# Side-chain swaps in a minibinder against a Gordonia Ig-like protein

The target was a bacterial Ig-like domain-containing protein from Gordonia.

Target sequence: MTAALAAGAGAVTIALAAPASATVDVPQATPGLGGKFATTCTYDIAVPVSGVGATNPVTLRDGSVTVGTVVPVAGKATFKWTPSTAGSHNLTAIQFRNPFSPSVKTLSNIPVSQGLNLGSLCLAL

Starting minibinder sequence: GGEEEKDYTEEYQKLFKKIVEKYKEELKKIKSPKEMYKKILEIVNKELKAYKGPPELISFLMDEMKEELAKFLMEEIKKLQ

Predicted structure:
């Protein structure tokens, strides 16, 4: 009978555990050969998702260009990204849990080189 | 190399609340939903152009969410009427 009801205050800790504090995490980009990203080459971008709204659609943008919108599977939204310009790119993942609480995470300042797509091989120049 | 991780969720929430607080008294006086929505869109355009926040958030709101943001704002103002 002691304070088990005050554990109702502890219910906050259940619902607010750190793993559920954000619905999307920063996009994860795996570079190609040489540890680089290049135009005309296609890369997988993974956006981890967790917590409330983990199955809501996720949109990925490269600057102002929409790469795609997908529904996460097994805690992850995956995109195919083919940058069209060299220079610095920002990849932003966006997911709405409700109108007041979007999750908006950006991987900023991704360097992209000019590339040469040979089909089965894609090179950063 | 120079990649940075950024979270703009709180910036959006701050921007939304700031617009409501700044314009609520003016907007509450508008009885026509059509005219309120039109005024809110003007406010959103002005505020996003003046906002010195993250460019990615501003671009997203302007390109993808401007009308939805206006609808969210209208719903909040109607609660105050």
């Amino acid at each position: 009978m002691t304070a088990a009801l005050a554990a109702g205050a502890g219910a906050v800790t259940i619902a607010l555990a750190a793993p559920a504090s954000a619905t999307v995490d920063v996009p994860q980009a795996t570079p190609g050969l040489g540890g680089k990203f290049a135009t005309t080459c296609t890369y997988d971008i993974a956006v981890p998702v967790s917590g409330v709204g983990a199955t809501n659609p996720v949109t990925l943008r490269d600057g102002s260009v929409t790469v795609g919108t997908v529904v996460p599977v097994a805690g992850k939204a995956t995109f195919k990204w083919t940058p069209s310009t060299a220079g610095s790119h920002n990849l932003t993942a966006i997911q709405f849990r409700n109108p007041f609480s979007p999750s908006v995470k950006t991987l900023s300042n991704i360097p992209v080189s000019q590339g040469l797509n040979l089909g089965s091989l894609c090179l950063a120049l | 190399g120079g990649e940075e991780e950024k979270d703009y969720t709180e910036e959006y929430q701050k921007l939304f609340k700031k617009i409501v607080e700044k314009y609520k008294e003016e907007l509450k006086k508008i009885k026509s939903p059509k005219e309120m929505y039109k005024k809110i869109l003007e406010i959103v355009n002005k505020e996003l152009k003046a906002y010195k926040g993250p460019p990615e958030l501003i671009s997203f709101l302007m390109d993808e969410m401007k009308e939805e943001l206006a609808k969210f704002l209208m719903e909040e103002i109607k609660k105050l009427q």

All structures and outcomes described here were predicted by computation, and none was measured in an experiment.

## 1. E5->Q and E56->Q

The starting sequence was the first template, the best design so far, and had no reliably modelled pose. Two of its glutamates became glutamine, E5 in the strand and E56 in helix 3. Predicted binding was reduced, and the swaps were dropped. The pose remained uncertain, so contacts offered no explanation.

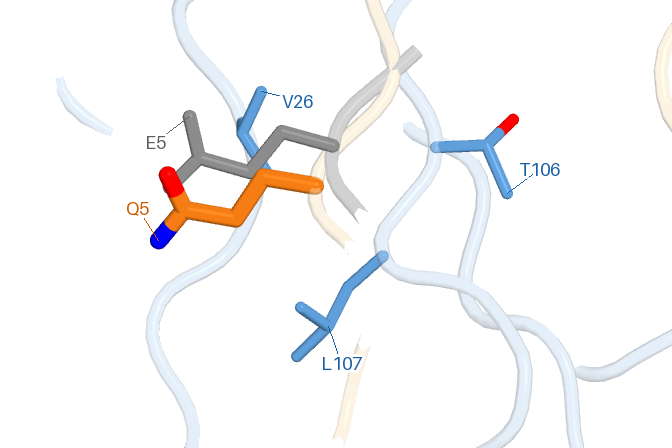
The E5->Q swap, with the old side chain in gray, the new one in orange and target V26, T106 and L107 in blue. Each close-up shows one of several predicted models, with close polar atoms joined by dashes; some don't hold up in repeat predictions, and the text doesn't count them.

## 2. M65->I

M65 in helix 3, which had no assignable contacts, became the β-branched isoleucine. Predicted affinity fell, and methionine stayed. This design could not be placed reliably either, leaving the cause unknown.

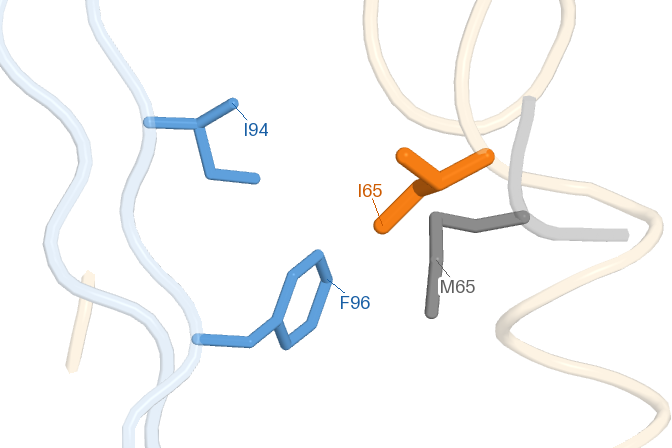
The M65->I swap beside target I94 and F96.

## 3. E3->V

Valine replaced E3 in the binder's N-terminal loop, whose contacts were likewise undefined. The swap was predicted to improve binding, and this design became the template. A credible pose emerged, with V3 against target L107. A small nonpolar side chain probably suited that leucine better than a carboxylate, which is costly to shield from water.

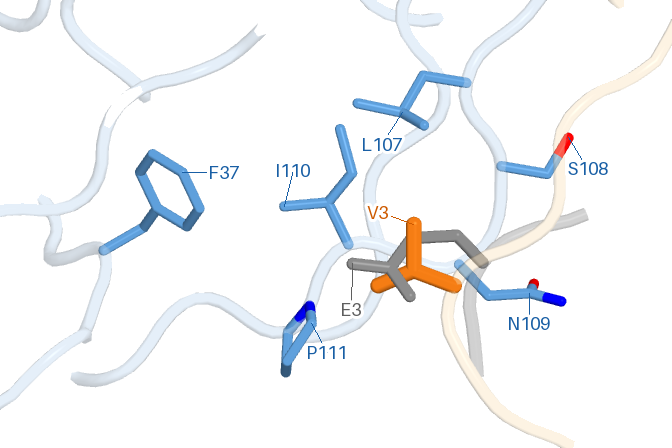
The E3->V swap with target F37 and L107 through P111.

## 4. E67->K and L80->S

Two helix 3 swaps came together, reversing the charge of E67 and making L80 small and polar. Neither old residue touched the target consistently. Predicted affinity rose, and both were carried forward. K67 and S80 also lacked lasting contacts, but binder E68 now rested on target F96. The benefit was presumably indirect and could not be assigned to either swap alone.

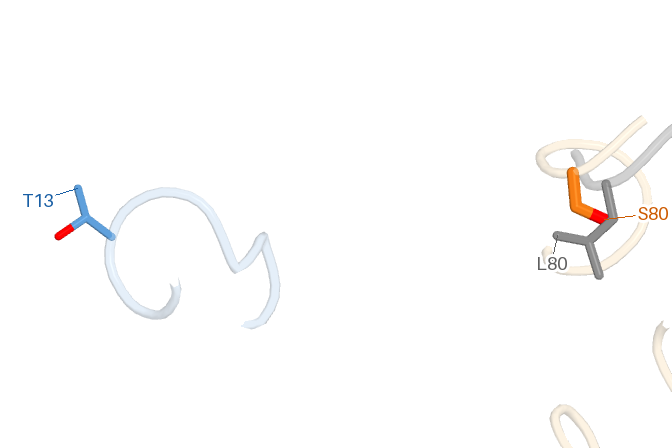
The L80->S swap near target T13.

## 5. Q13->E

Q13 in helix 1, which lay against target P102, became glutamate. This was predicted to weaken binding and was not kept. E13 still touched the proline, while binder F72 traded target F96 for F100. Glutamate lacks the hydrogen-bond donor of glutamine's amide, which may have mattered here.

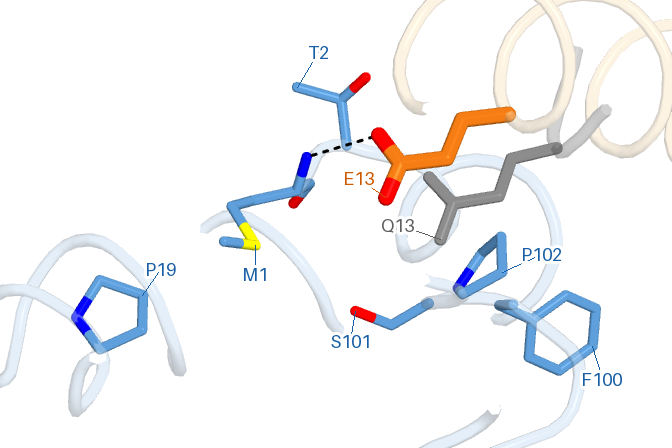
The Q13->E swap with target residues including F100, S101 and P102.

## 6. E64->V

Valine replaced E64, a helix 3 residue that leaned on target R61. Predicted binding was reduced, so the template stood. V64 made no persistent contact, although binder S59 gained a hydrogen bond to target R61. The short nonpolar side chain probably lacked the reach and charge that suited glutamate to the arginine.

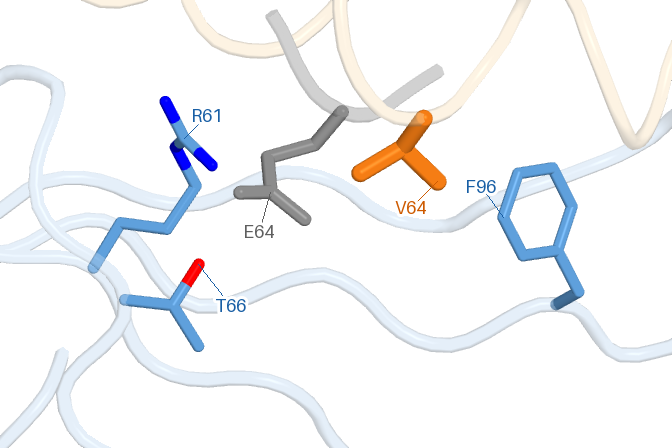
The E64->V swap with target R61, T66 and F96.

## 7. T9->I

T9, early in helix 1, touched target S103 and hydrogen-bonded to the backbone of target V104. Swapping it for isoleucine was predicted to impair binding, and threonine was retained. I9 touched target P102 and V104 without that bond, and binder Y12 gained contacts with target P99 and F100. However, binder K6 left target S108, D7 lost its salt bridge to target K105, and Y8 lost its backbone bond to target V104. The hydroxyl likely helped hold this whole segment along the target strand.

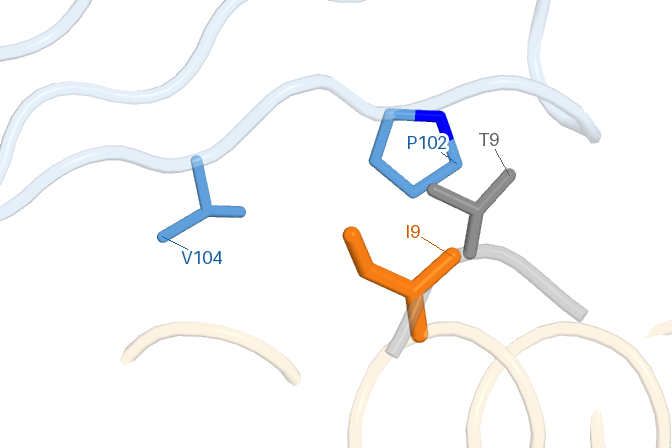
The T9->I swap with target P102 and V104, the old binder overlaid on the new pose.

## 8. Q13->M

Q13, the helix 1 neighbor of target P102, was changed to methionine. Predicted affinity fell, and the swap was discarded. M13 reached target F100 as well as P102, and binder T9 also met P102. The extra packing did not compensate, suggesting that the position favored the amide missing from both methionine and glutamate.

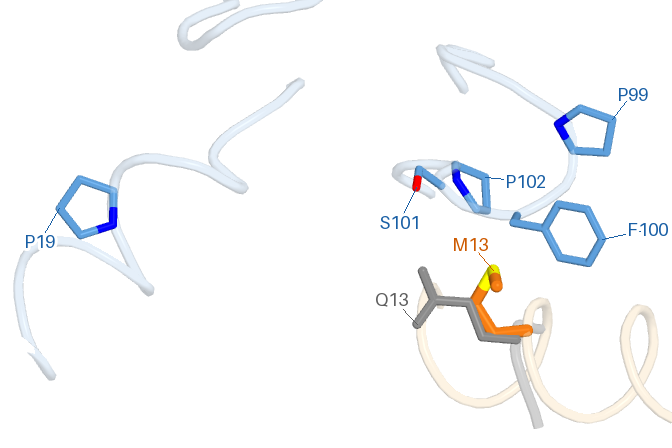
The Q13->M swap with target P19 and P99 through P102.

## 9. F72->S

Serine replaced F72 in helix 3, where the ring lay against target F96 and P99. The change was predicted to weaken binding and was not adopted. S72 hydrogen-bonded to the P99 backbone and touched P99 and F100, while binder S59, F60 and K79 gained contacts with target R61, T59 and F100, respectively. These additions apparently could not replace an aromatic ring on a hydrophobic patch.

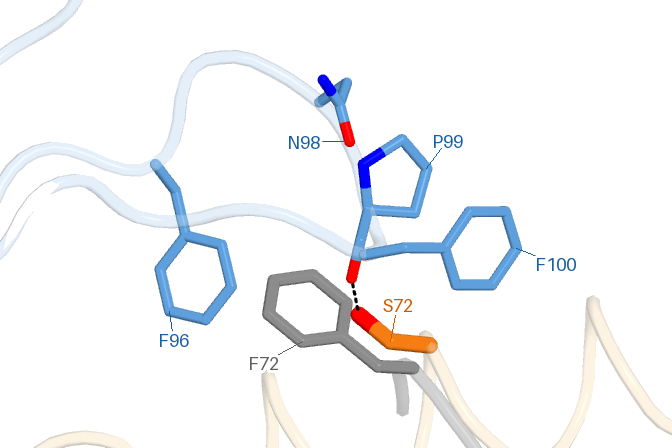
The F72->S swap with target F96, N98, P99 and F100.

## 10. F16->Y

F16 in helix 1 contacted target F100, and the swap to tyrosine added one hydroxyl. Predicted binding was reduced, leaving the template as it was. No dependable pose remained. The polar group may have been hard to accommodate at a nonpolar contact.

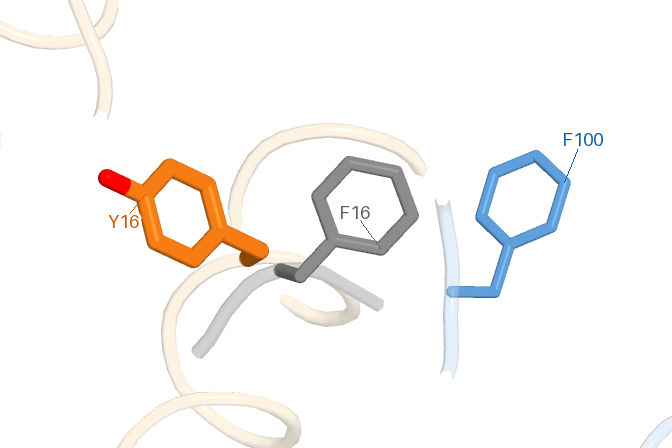
The F16->Y swap beside target F100, the variant overlaid on the earlier design's pose.

## 11. F72->K

F72, the helix 3 partner of target F96 and P99, became lysine. Predicted affinity fell, and phenylalanine stayed. The binder could no longer be positioned with confidence. Together with the serine result, this suggested that the patch preferred a large nonpolar group to a polar or charged one.

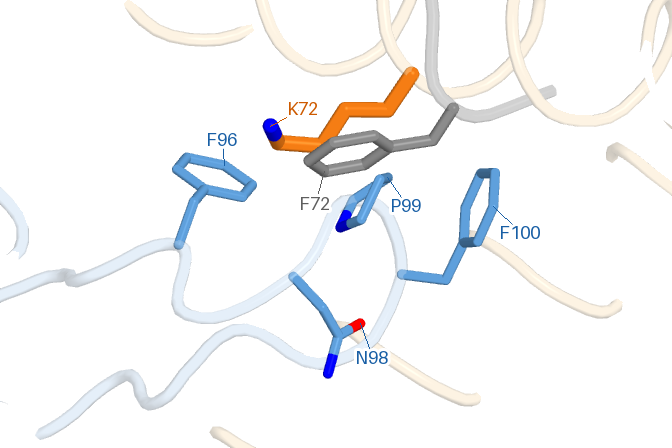
The F72->K swap with target F96, N98, P99 and F100.

## 12. S59->M

Methionine replaced S59 in helix 3, which only grazed target R61 and S64. The swap was predicted to impair binding and was dropped. M59 met target G63 and binder Y12 hydrogen-bonded to the target P99 backbone, but binder E68 lost target F96. The added bulk may have nudged the helix.

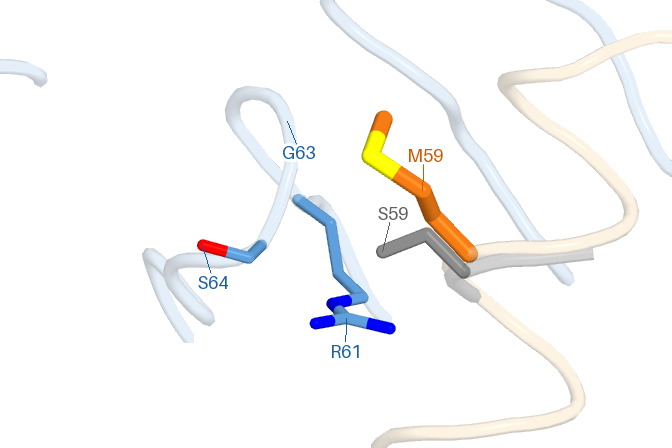
The S59->M swap with target R61, G63 and S64.

## 13. K79->A

K79, near the end of helix 3 and without a stable target contact, was shortened to alanine. Predicted binding was reduced, so lysine was kept. A79 had no steady partner either. Binder Y12 gained a hydrogen bond to the target P99 backbone, while K6 and E68 lost target S108 and F96, respectively. Local contacts did not explain the result.

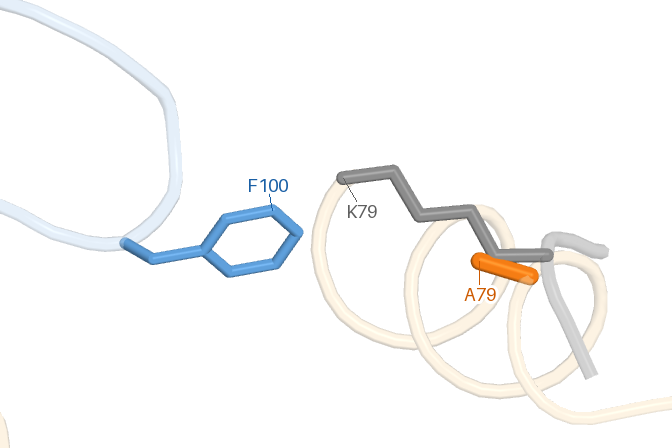
The K79->A swap near target F100.

## 14. M65->I

This helix 3 swap recurred on the current template, where M65 made no consistent target contact. Predicted affinity again fell, and the swap was set aside. I65 reached target F96, but binder E68 lost that residue and K6 lost target S108. β-branching may have disturbed the helix or its packing.

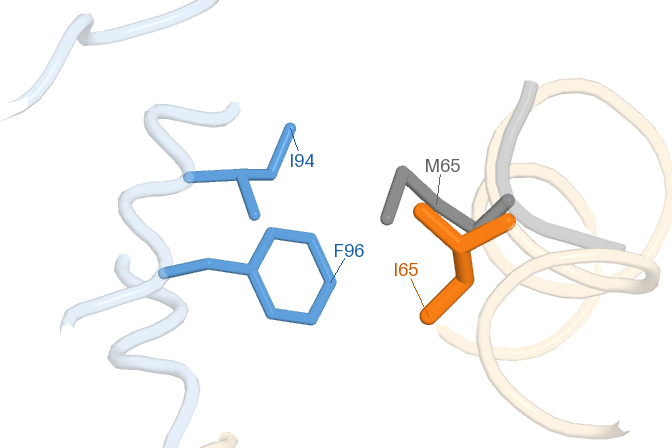
The M65->I swap with target I94 and F96.

## 15. E64->H

Histidine replaced E64, which sat in helix 3 against target R61. This was predicted to weaken binding, and glutamate remained. H64 instead touched target F96 and hydrogen-bonded to the P99 backbone. Binder E68 lost F96, and binder F72 moved from F96 and P99 to F100. Like valine, histidine gave up the acidic group near the arginine, and its ring may also have displaced useful neighbors.

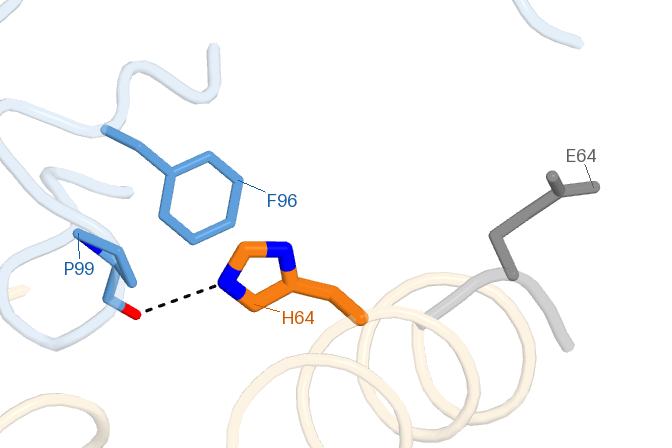
The E64->H swap with target F96 and P99, the old binder overlaid on the new pose.

## 16. E56->N

E56 in helix 3, in marginal contact with target N90, became asparagine. Predicted affinity rose sharply, and this design became the template. N56 itself only brushed target G63 and S64, but the pose shifted. Binder F16, V20 and L27 gained contacts with target F96, L16 and V12, respectively, while Y12 lost target P102 and F72 lost target F96.

The shorter, neutral side chain perhaps let the binder settle with helix 1 against the target's nonpolar helix. Glutamine had also removed this charge in design 1, but alongside another swap and on a different template, so the roles of length and charge remained unresolved.

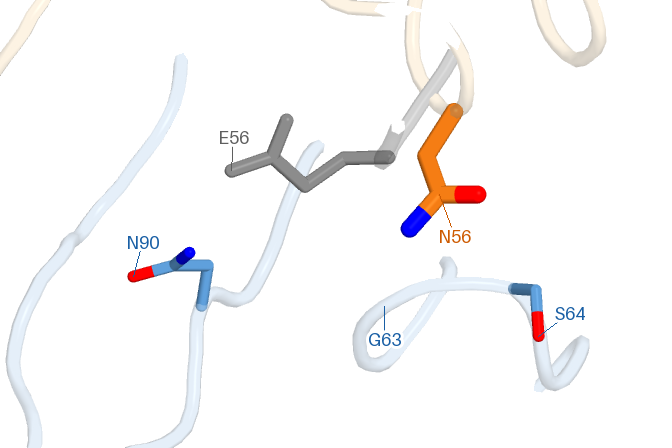
The E56->N swap with target G63, S64 and N90.

## 17. I30->D

Aspartate replaced I30, in the loop after helix 1, whose backbone hydrogen-bonded to the backbones of target A7 and G8. Predicted binding was greatly reduced, and the swap was rejected. D30 had no lasting target contact, and the pose moved. Binder V20 and L27 lost target L16 and V12, and E4 lost a hydrogen bond to target S108, although Y12 gained target V104. Because the original bonds came from the backbone, isoleucine probably served to position the loop in a way that aspartate could not.

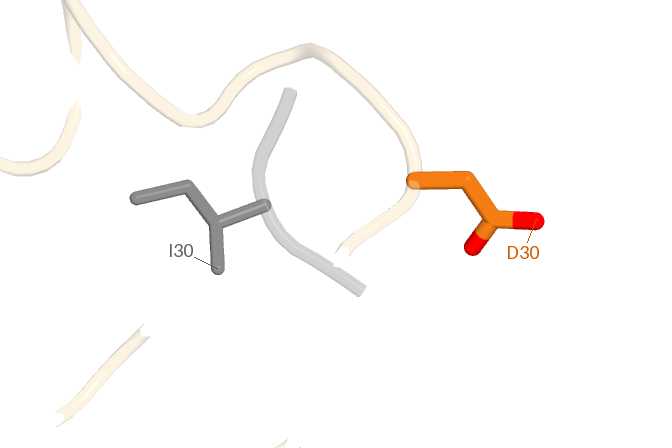
The I30->D swap, with the old binder overlaid on the new pose.

## The final design and what the predictions favored

Design 16 was the best overall, carrying E3->V, E56->N, E67->K and L80->S. Its interface was modelled with confidence, and its predicted binding was far better than that of the start.

Final sequence: GGVEEKDYTEEYQKLFKKIVEKYKEELKKIKSPKEMYKKILEIVNKELKAYKGPPNLISFLMDEMKKELAKFLMEEIKKSQ

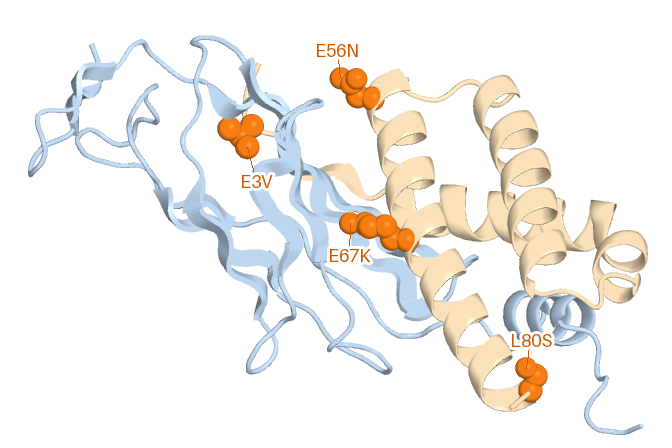
The final complex, with the target in pale blue, the binder in pale orange and side chains that differ from the start as orange spheres.

The predictions favored an N-terminal binder segment paired with the target strand from V104 to S108, through the backbones of E4, K6, Y8 and T9. Supporting it were a nonpolar V3 on target L107, an acidic D7 at target K105, a hydroxyl at position 9 and an amide at position 13, which hydrogen-bonded to the target P102 backbone.

Elsewhere they mainly favored hydrophobic side chains. Phenylalanines at binder positions 16 and 72, with L61 and M65, covered the target region from F96 to P102. Binder V20, L27 and M36 met the target helix, with I30 holding the adjoining loop. On the target sheet, binder F60 lay against I94, acidic D63 formed a salt bridge with R61, and E64 hydrogen-bonded to T59. Many of these positions were never varied, so their roles rested on the modelled structure alone.

At the interface edge, the predictions preferred a short, neutral asparagine at binder position 56. They disfavored aspartate at 30, polar replacements for F16 or F72, isoleucine at 9 or 65, added bulk at 59 and loss of the acid at 64, even where such swaps created new contacts.